# Side-chain swaps in a nanobody against a cupin protein

The surface this binder covers is a patch of strands and loops, with acidic, basic and hydrophobic side chains. It belongs to our target, an (S)-ureidoglycine aminohydrolase cupin domain-containing protein from Pseudomonadota. The binder is a 123-residue nanobody that meets it with three loops, CDR1, CDR2 and CDR3.

Target: MGVLNLKKLPEIAEDQLEDWGAVPEPIDSEPSLLRGLTLAENEDGSEVGVWTCTPGKWRRKIQDAEMCYFTHGSCTYTDEQGNVTEINAGDMVYFPAMSLGIWEIKEHSRNAYITYKSK

Starting binder: QVQLQESGGGLVQAGGSLRLTCALSERISRFKTLGWFRQPPGKEREFVASLRVRSGITHYTDSVKGRFTISRDNAENTLYLQMNSLKTEDTAVYYCAALRPRYTLDAEFWDYWGQGTQVTVSS

Predicted starting complex, target first:
């Protein structure tokens, strides 16, 4: 696989992103709808890509470590201890491995992400 | 509503072959990973094989490597499991399953499941 350049991520039209369907288990809301592009999937399970998400509340169930950079939107993430992290466009967010919590997507949001295994 | 439906199970003699089919109610491109699990009699459900939709990367549990092949037909929205050189220990209910992108990365918990199809391998 060669170098992939996704130009001007904030300006990519929604219809250029793949339809990834609804979150399976929404919490007390209309299901968030996901769109995105996968730039890389590796044999070790690491993944690089972009996703967008419509407003909604849902449980994040990702066990790998993850870094996200948000180009658009507004959301909160509430961890198992009840700590709330407010996230807005321009923010970079790091999730340690085995982070469990709840997304509340307040505005249509977009980020670039990498998930990877950490030791 | 995402629906997965298995077919192709049945009774086969050891050394024989079967091909399982899983019909999906949505385009394959809406999923990150497709897979097969099985539940042997009296045991917990266990992983058999997976296929990553975009990269084509496959994984198999050790006991089926070289005998089973996971594949798909995007135009027919269908996942397959070709099972060759069947052994009596392959007897189980086989389930197809699917993961959404970005929702769940837990190896033990998948988002959607079929109802299962019985495979019985007699000696």
């Amino acid at each position: 696989m060669g170098v992939l350049n996704l130009k001007k991520l904030p300006e990519i039209a929604e219809d250029q992103l793949e339809d990834w369907g609804a979150v399976p288990e929404p919490i007390d809301s209309e299901p968030s709808l996901l769109r995105g592009l996968t730039l890389a999937e590796n044999e070790d399970g690491s993944e690089v890509g972009v996703w967008t998400c419509t407003p909604g509340k849902w449980r994040r169930k990702i066990q790998d470590a993850e870094m996200c950079y948000f180009t658009h939107g507004s959301c909160t993430y509430t961890d198992e201890q009840g700590n709330v992290t407010e996230i807005n466009a321009g923010d970079m967010v790091y999730f340690p491995a085995m982070s469990l919590g709840i997304w509340e997507i307040k505005e249509h949001s977009r980020n670039a992400y990498i998930t990877y295994k950490s030791k | 509503q995402v629906q997965l439906q298995e077919s192709g199970g049945g009774l086969v003699q050891a050394g024989g072959s079967l091909r399982l089919t899983c019909a999906l109610s949505e385009r394959i491109s809406r999923f990150k990973t497709l897979g097969w699990f099985r539940q042997p009699p009296g045991k917990e459900r266990e992983f058999v094989a997976s296929l990553r939709v975009r990269s084509g990367i496959t994984h198999y549990t050790d006991s089926v490597k070289g005998r089973f092949t996971i594949s798909r037909d995007n135009a027919e929205n269908t996942l397959y499991l070709q099972m060759n050189s069947l052994k009596t220990e392959d007897t189980a209910v086989y389930y197809c399953a699917a993961l959404r992108p970005r929702y769940t990365l837990d190896a033990e918990f998948w988002d959607y499941w079929g109802q299962g199809t019985q495979v019985t391998v007699s000696s």

Every structure and binding effect here is predicted rather than measured. Each variant is built from, and compared with, the best design so far, called the reference. Swaps always refer to the binder.

## T33A and R102H

Q: What do T33A and R102H do to binding?

A: Predicted binding weakens. In CDR3, Arg102 lies against target Trp20, Trp51 and Tyr113 and forms a salt bridge with Glu66, whereas histidine only grazes Trp20. Binder position 33 has no lasting contact either way. The lost arginine contacts are a plausible cause, though the swaps are not separated.

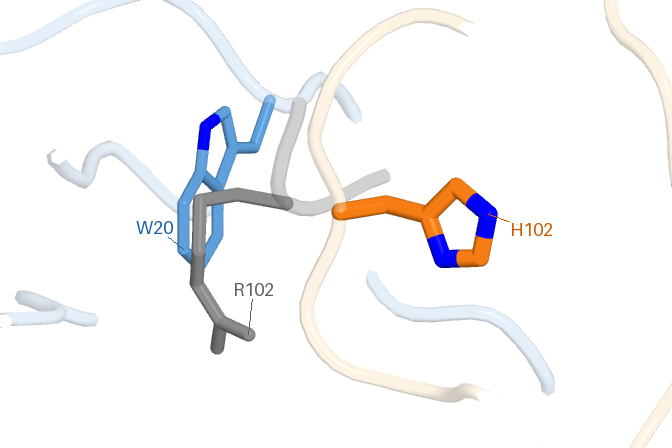
R102H near target Trp20, with the old binder laid onto the new pose, the old side chain gray, the new one orange and the target blue. These views use one predicted model apiece and draw its polar contacts as dashes; the text goes by what most predictions agree on, which may be fewer bonds.

## R100Y and R102K

Q: How do R100Y and R102K affect the bound state?

A: It is greatly destabilised in the model. In the reference, CDR3's Arg100 hydrogen-bonds to the backbone of target Ala22 and rests on Pro24, while binder Arg102 pairs with target Glu66. The variant cannot be placed reliably, so there are no new contacts to explain the drop.

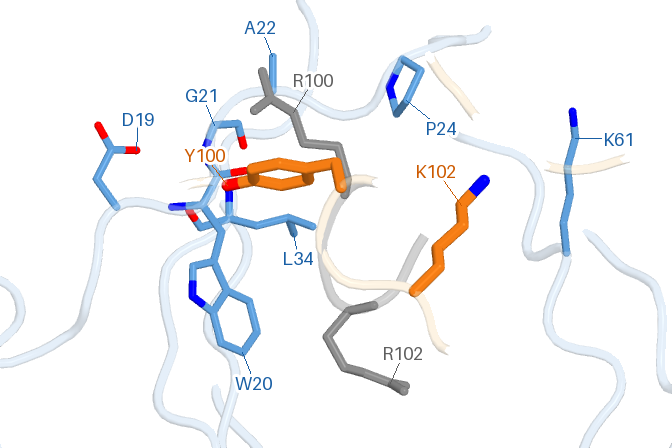
R100Y and R102K laid onto the reference pose, near target Trp20, Ala22 and Pro24.

## R54T

Q: Is R54T a gain or a loss for binding?

A: A predicted loss. Arg54 in CDR2 forms a salt bridge with target Glu18 and touches Trp20 and Thr38. Threonine keeps only the Thr38 contact, probably because it lacks both the reach and the charge.

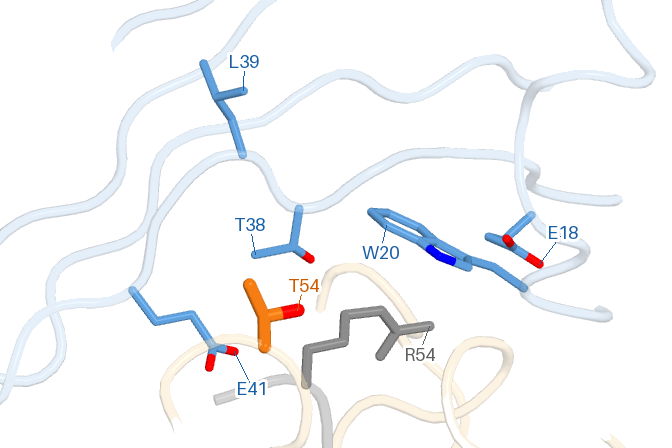
R54T beside target Glu18, Trp20 and Thr38.

## R30Y and T104G

Q: Is binding diminished with R30Y and T104G?

A: Yes, according to the prediction. CDR1's Arg30 forms a salt bridge with target Asp19, while tyrosine sits on Gly21 instead. In CDR3, Gly104 gives up threonine's faint touch on target Lys61. Binder Arg100 and Arg102 also lose packing, so the missing charge pair may be only part of the cost.

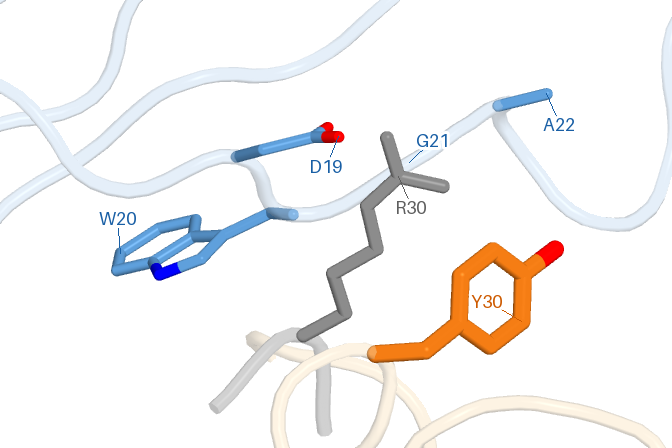
R30Y beside target Asp19 and Gly21.

## R27A and R30I

Q: With R27A and R30I, is the binder better, worse or equivalent?

A: Worse, as modelled. In CDR1, Ala27 drops a glancing contact with target Asp19, and Ile30 trades the Asp19 salt bridge for packing against target Trp20 and Gly21. CDR3 gains hydrogen bonds to the target backbone but loses some contact with Pro24. Both variants lacking binder Arg30 fall behind, suggesting that its charge helps.

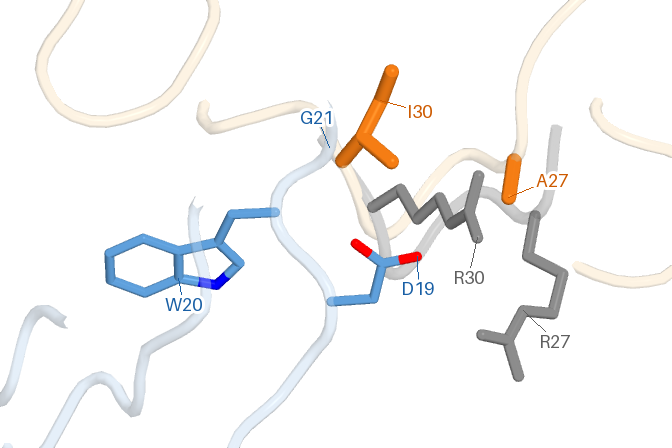
R27A and R30I near target Asp19, Trp20 and Gly21.

## Y103L

Q: What consequence does Y103L have for binding?

A: Essentially none is predicted. CDR3's Tyr103 spreads across target Val23, Pro24, Glu25 and Trp58, while leucine reaches only Pro24. A side chain can apparently touch a broad area without contributing much.

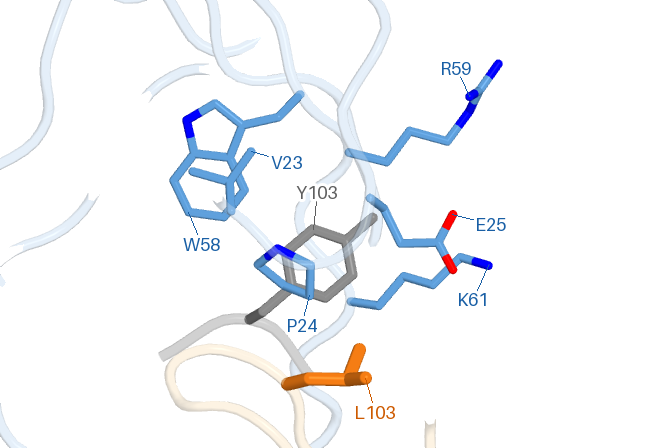
Y103L beside target Val23, Pro24, Glu25 and Trp58.

## F109V

Q: What is the impact of F109V on the bound state?

A: Its computed stability is about the same. CDR3's Phe109 only brushes target Lys61, and valine makes no consistent contact, so there seems little to lose in this pose. Binder Asp111 also slips off target Pro24 at no evident cost.

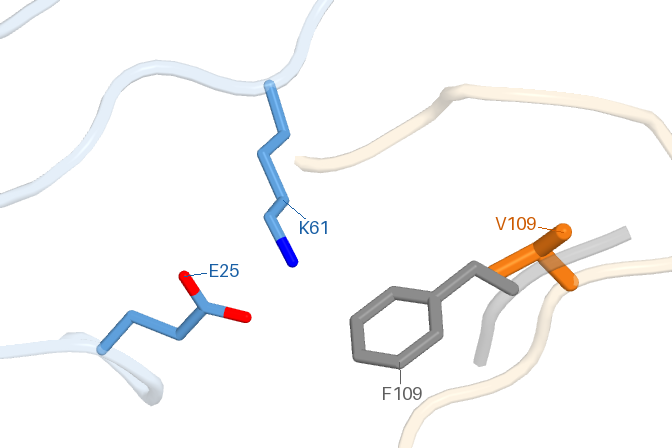
F109V near target Glu25 and Lys61.

## R102Y and L105Q

Q: Do R102Y and L105Q amount to a gain or a loss?

A: Seemingly neither; the prediction is a wash. Binder Tyr102 replaces the salt bridge to target Glu66 with a hydrogen bond and nestles against Trp51, Ile62 and Tyr113. Further along CDR3, position 105 exchanges its backbone hydrogen bond to target Gln63 for a bond to Thr115. With hydrogen bonds also made and broken elsewhere, the changes may simply cancel.

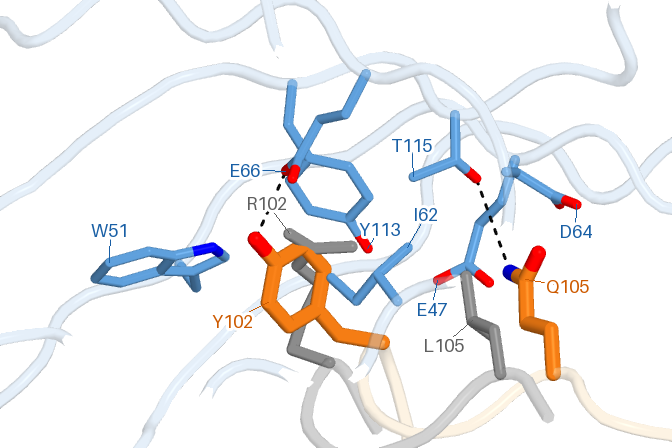
R102Y and L105Q among target Trp51, Ile62, Glu66, Tyr113 and Thr115.

## L105Y

Q: Does L105Y diminish binding?

A: No, predicted binding stays about level. Binder Leu105 hydrogen-bonds through its backbone to target Gln63, which tyrosine hardly touches, so that bond appears dispensable. The starting design is still the reference.

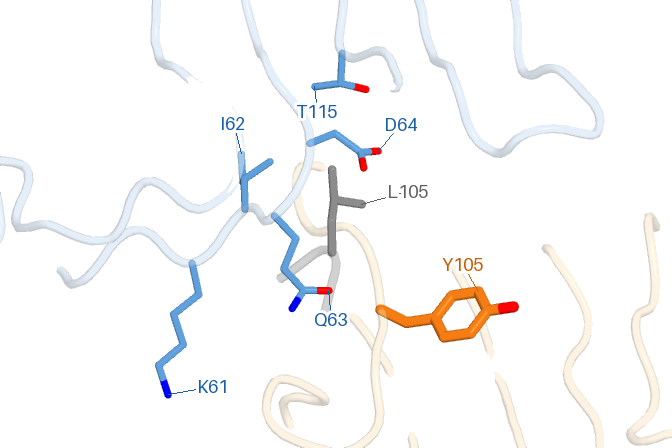
L105Y near target Ile62, Gln63 and Asp64.

## P101H

Q: Does P101H make a better, worse or equivalent binder?

A: A far better one, by prediction. CDR3's Pro101 contacts only target Trp20, whereas histidine also reaches Leu34 and Trp58. Its flat ring plausibly covers this hydrophobic patch more fully, and removing proline may let the loop settle differently.

Binder Lys32, Ser55 and Arg100 gain hydrogen bonds to the target, although Arg102 and Tyr103 shed some packing. This variant becomes the reference.

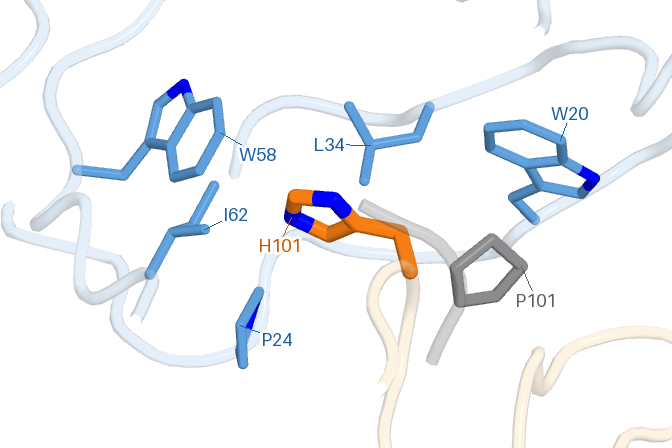
P101H among target Trp20, Leu34 and Trp58.

## R52Q and T104Y

Q: What happens to binding with R52Q and T104Y?

A: It is expected to weaken. CDR2's Arg52 lies along target Glu41 and Gly45 and hydrogen-bonds to the Asn42 backbone; glutamine retains only the Glu41 contact. Binder Thr104, which now hydrogen-bonds to target Gln63, becomes a tyrosine that leans on Ile62 and Gln63. Either lost bond could matter, and new ones elsewhere apparently do not compensate.

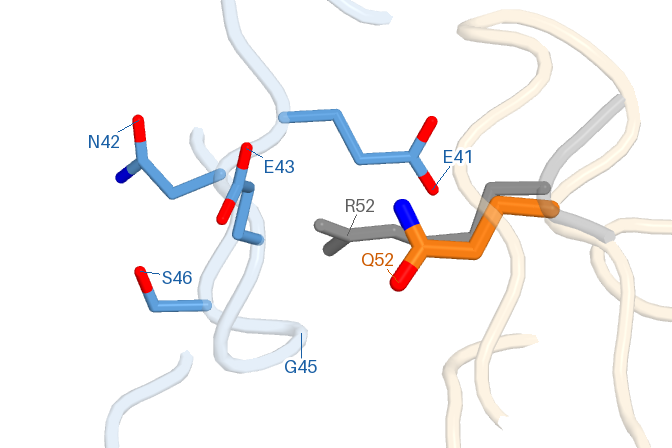
R52Q beside target Glu41, Asn42 and Gly45.

## H101Y and R102H

Q: How would you characterise the effect of H101Y and R102H on the bound state?

A: The modelled complex is stabilised. Binder Tyr101 leaves target Trp20, keeps Leu34 and Trp58, and adds Pro24 and Ile62. Binder His102 gives up the salt bridge to target Glu66 and contacts with Tyr113 and Thr115, but stays on Ile62 and hydrogen-bonds to the Lys61 backbone.

The larger ring at 101 may suit the hydrophobic patch, though neither swap can take sole credit. Since R102H fares worse alongside T33A, its value may depend on its neighbours. Both swaps enter the reference.

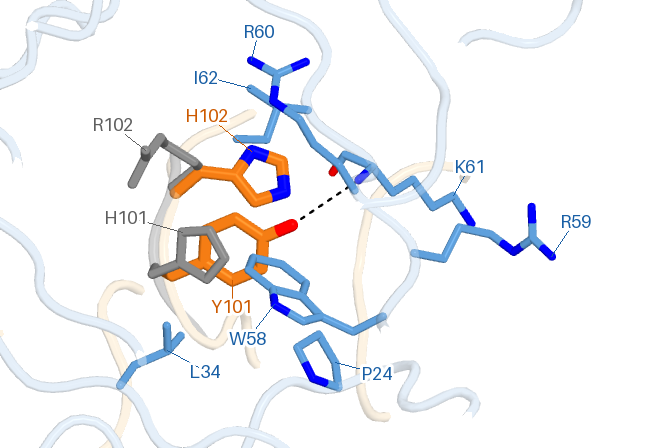
H101Y and R102H among target Pro24, Leu34, Trp58, Lys61 and Ile62.

## I57T and D111L

Q: Would you call I57T with D111L a gain or a loss?

A: A large predicted loss. CDR2's Ile57 rests on target Glu41, while threonine finds no lasting partner, and nearby binder Arg52 loses its salt bridge to Glu41 and its bond to the target's Gly45 backbone. In CDR3, Leu111 stays on target Pro24 and removes a negative charge close to Glu25. That looks helpful, so the disturbed CDR2 is the likelier culprit, though this is unproven.

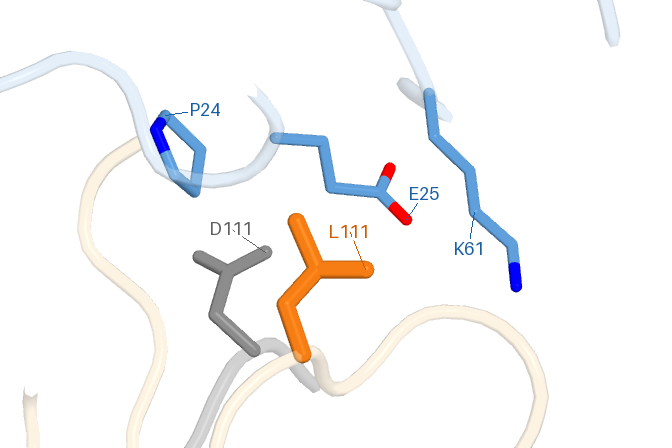
D111L near target Pro24, Glu25 and Lys61.

## R100V

Q: Is binding diminished in the R100V variant?

A: Yes, computed binding falls. Binder Arg100 hydrogen-bonds to the backbone of target Trp20 and Ala22 and lies over Gly21 and Pro24. Valine, whose side chain cannot donate hydrogen bonds, keeps only Pro24. Binder Arg30 also loses its salt bridge and His102 its hydrogen bond, suggesting that Arg100 steadies the wider interface.

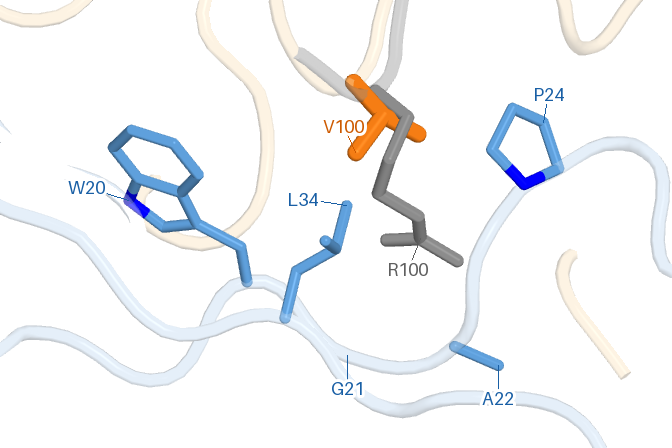
R100V beside target Trp20, Gly21, Ala22 and Pro24.

## R54H and T104L

Q: Evaluate R54H with T104L: better, worse or equivalent?

A: A far worse binder is predicted. Binder His54 keeps target Thr38 but loses the Glu18 salt bridge. Binder Leu104 touches target Gln63 without threonine's hydrogen bond, and binder Arg52 loses its bonds to the target backbone at Gly45 and Ser46. The missing salt bridge echoes R54T, though both swaps may contribute.

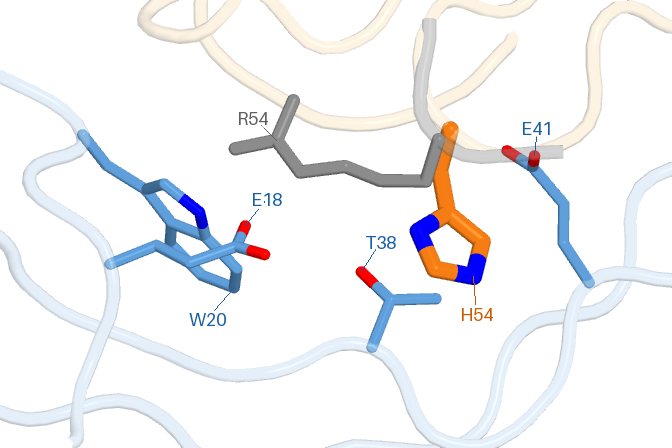
R54H near target Glu18, Thr38 and Glu41.

## The final design: P101Y and R102H

The best design comes from P101H followed by H101Y with R102H. It is predicted to bind far better than the start, with a confidently modelled interface.

Final binder: QVQLQESGGGLVQAGGSLRLTCALSERISRFKTLGWFRQPPGKEREFVASLRVRSGITHYTDSVKGRFTISRDNAENTLYLQMNSLKTEDTAVYYCAALRYHYTLDAEFWDYWGQGTQVTVSS

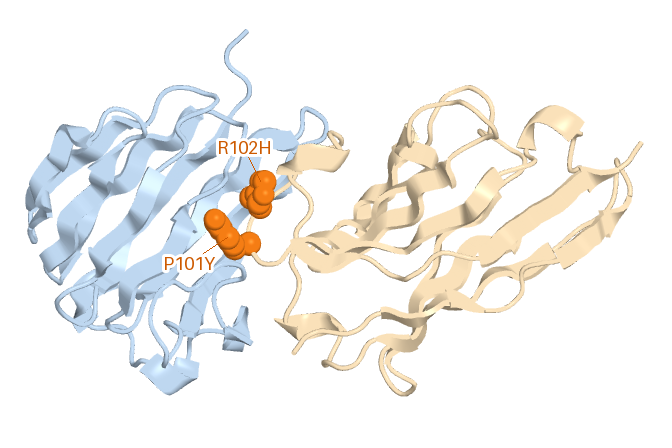
The final complex, with the target pale blue, the binder pale orange and the P101Y and R102H side chains as orange spheres.

## What this target wants

The predictions favor an aromatic ring at binder position 101, against target Leu34 and Trp58. Histidine there gives the only gain traced to a single swap, and tyrosine paired with His102 does better still.

Around that ring, they favor long, positively charged hydrogen-bond donors on the binder: Arg30 for target Asp19, Arg54 for target Glu18, Arg52 for target Glu41 and the nearby backbone, and Arg100 for the target backbone at Trp20 and Ala22. Single swaps support Arg54 and Arg100, while the case for Arg30 and Arg52 rests on paired swaps, as does that for keeping the binder's hydrophobic Ile57 and hydrogen-bonding Thr104.

Binder positions 103, 105 and 109 tolerate the swaps tried in the starting design, although Phe109 makes broader contact in the final pose and may be less forgiving there. Above all, the predictions argue against replacing the arginines at 30, 52, 54 and 100 with shorter or uncharged side chains, even ones that still touch the target.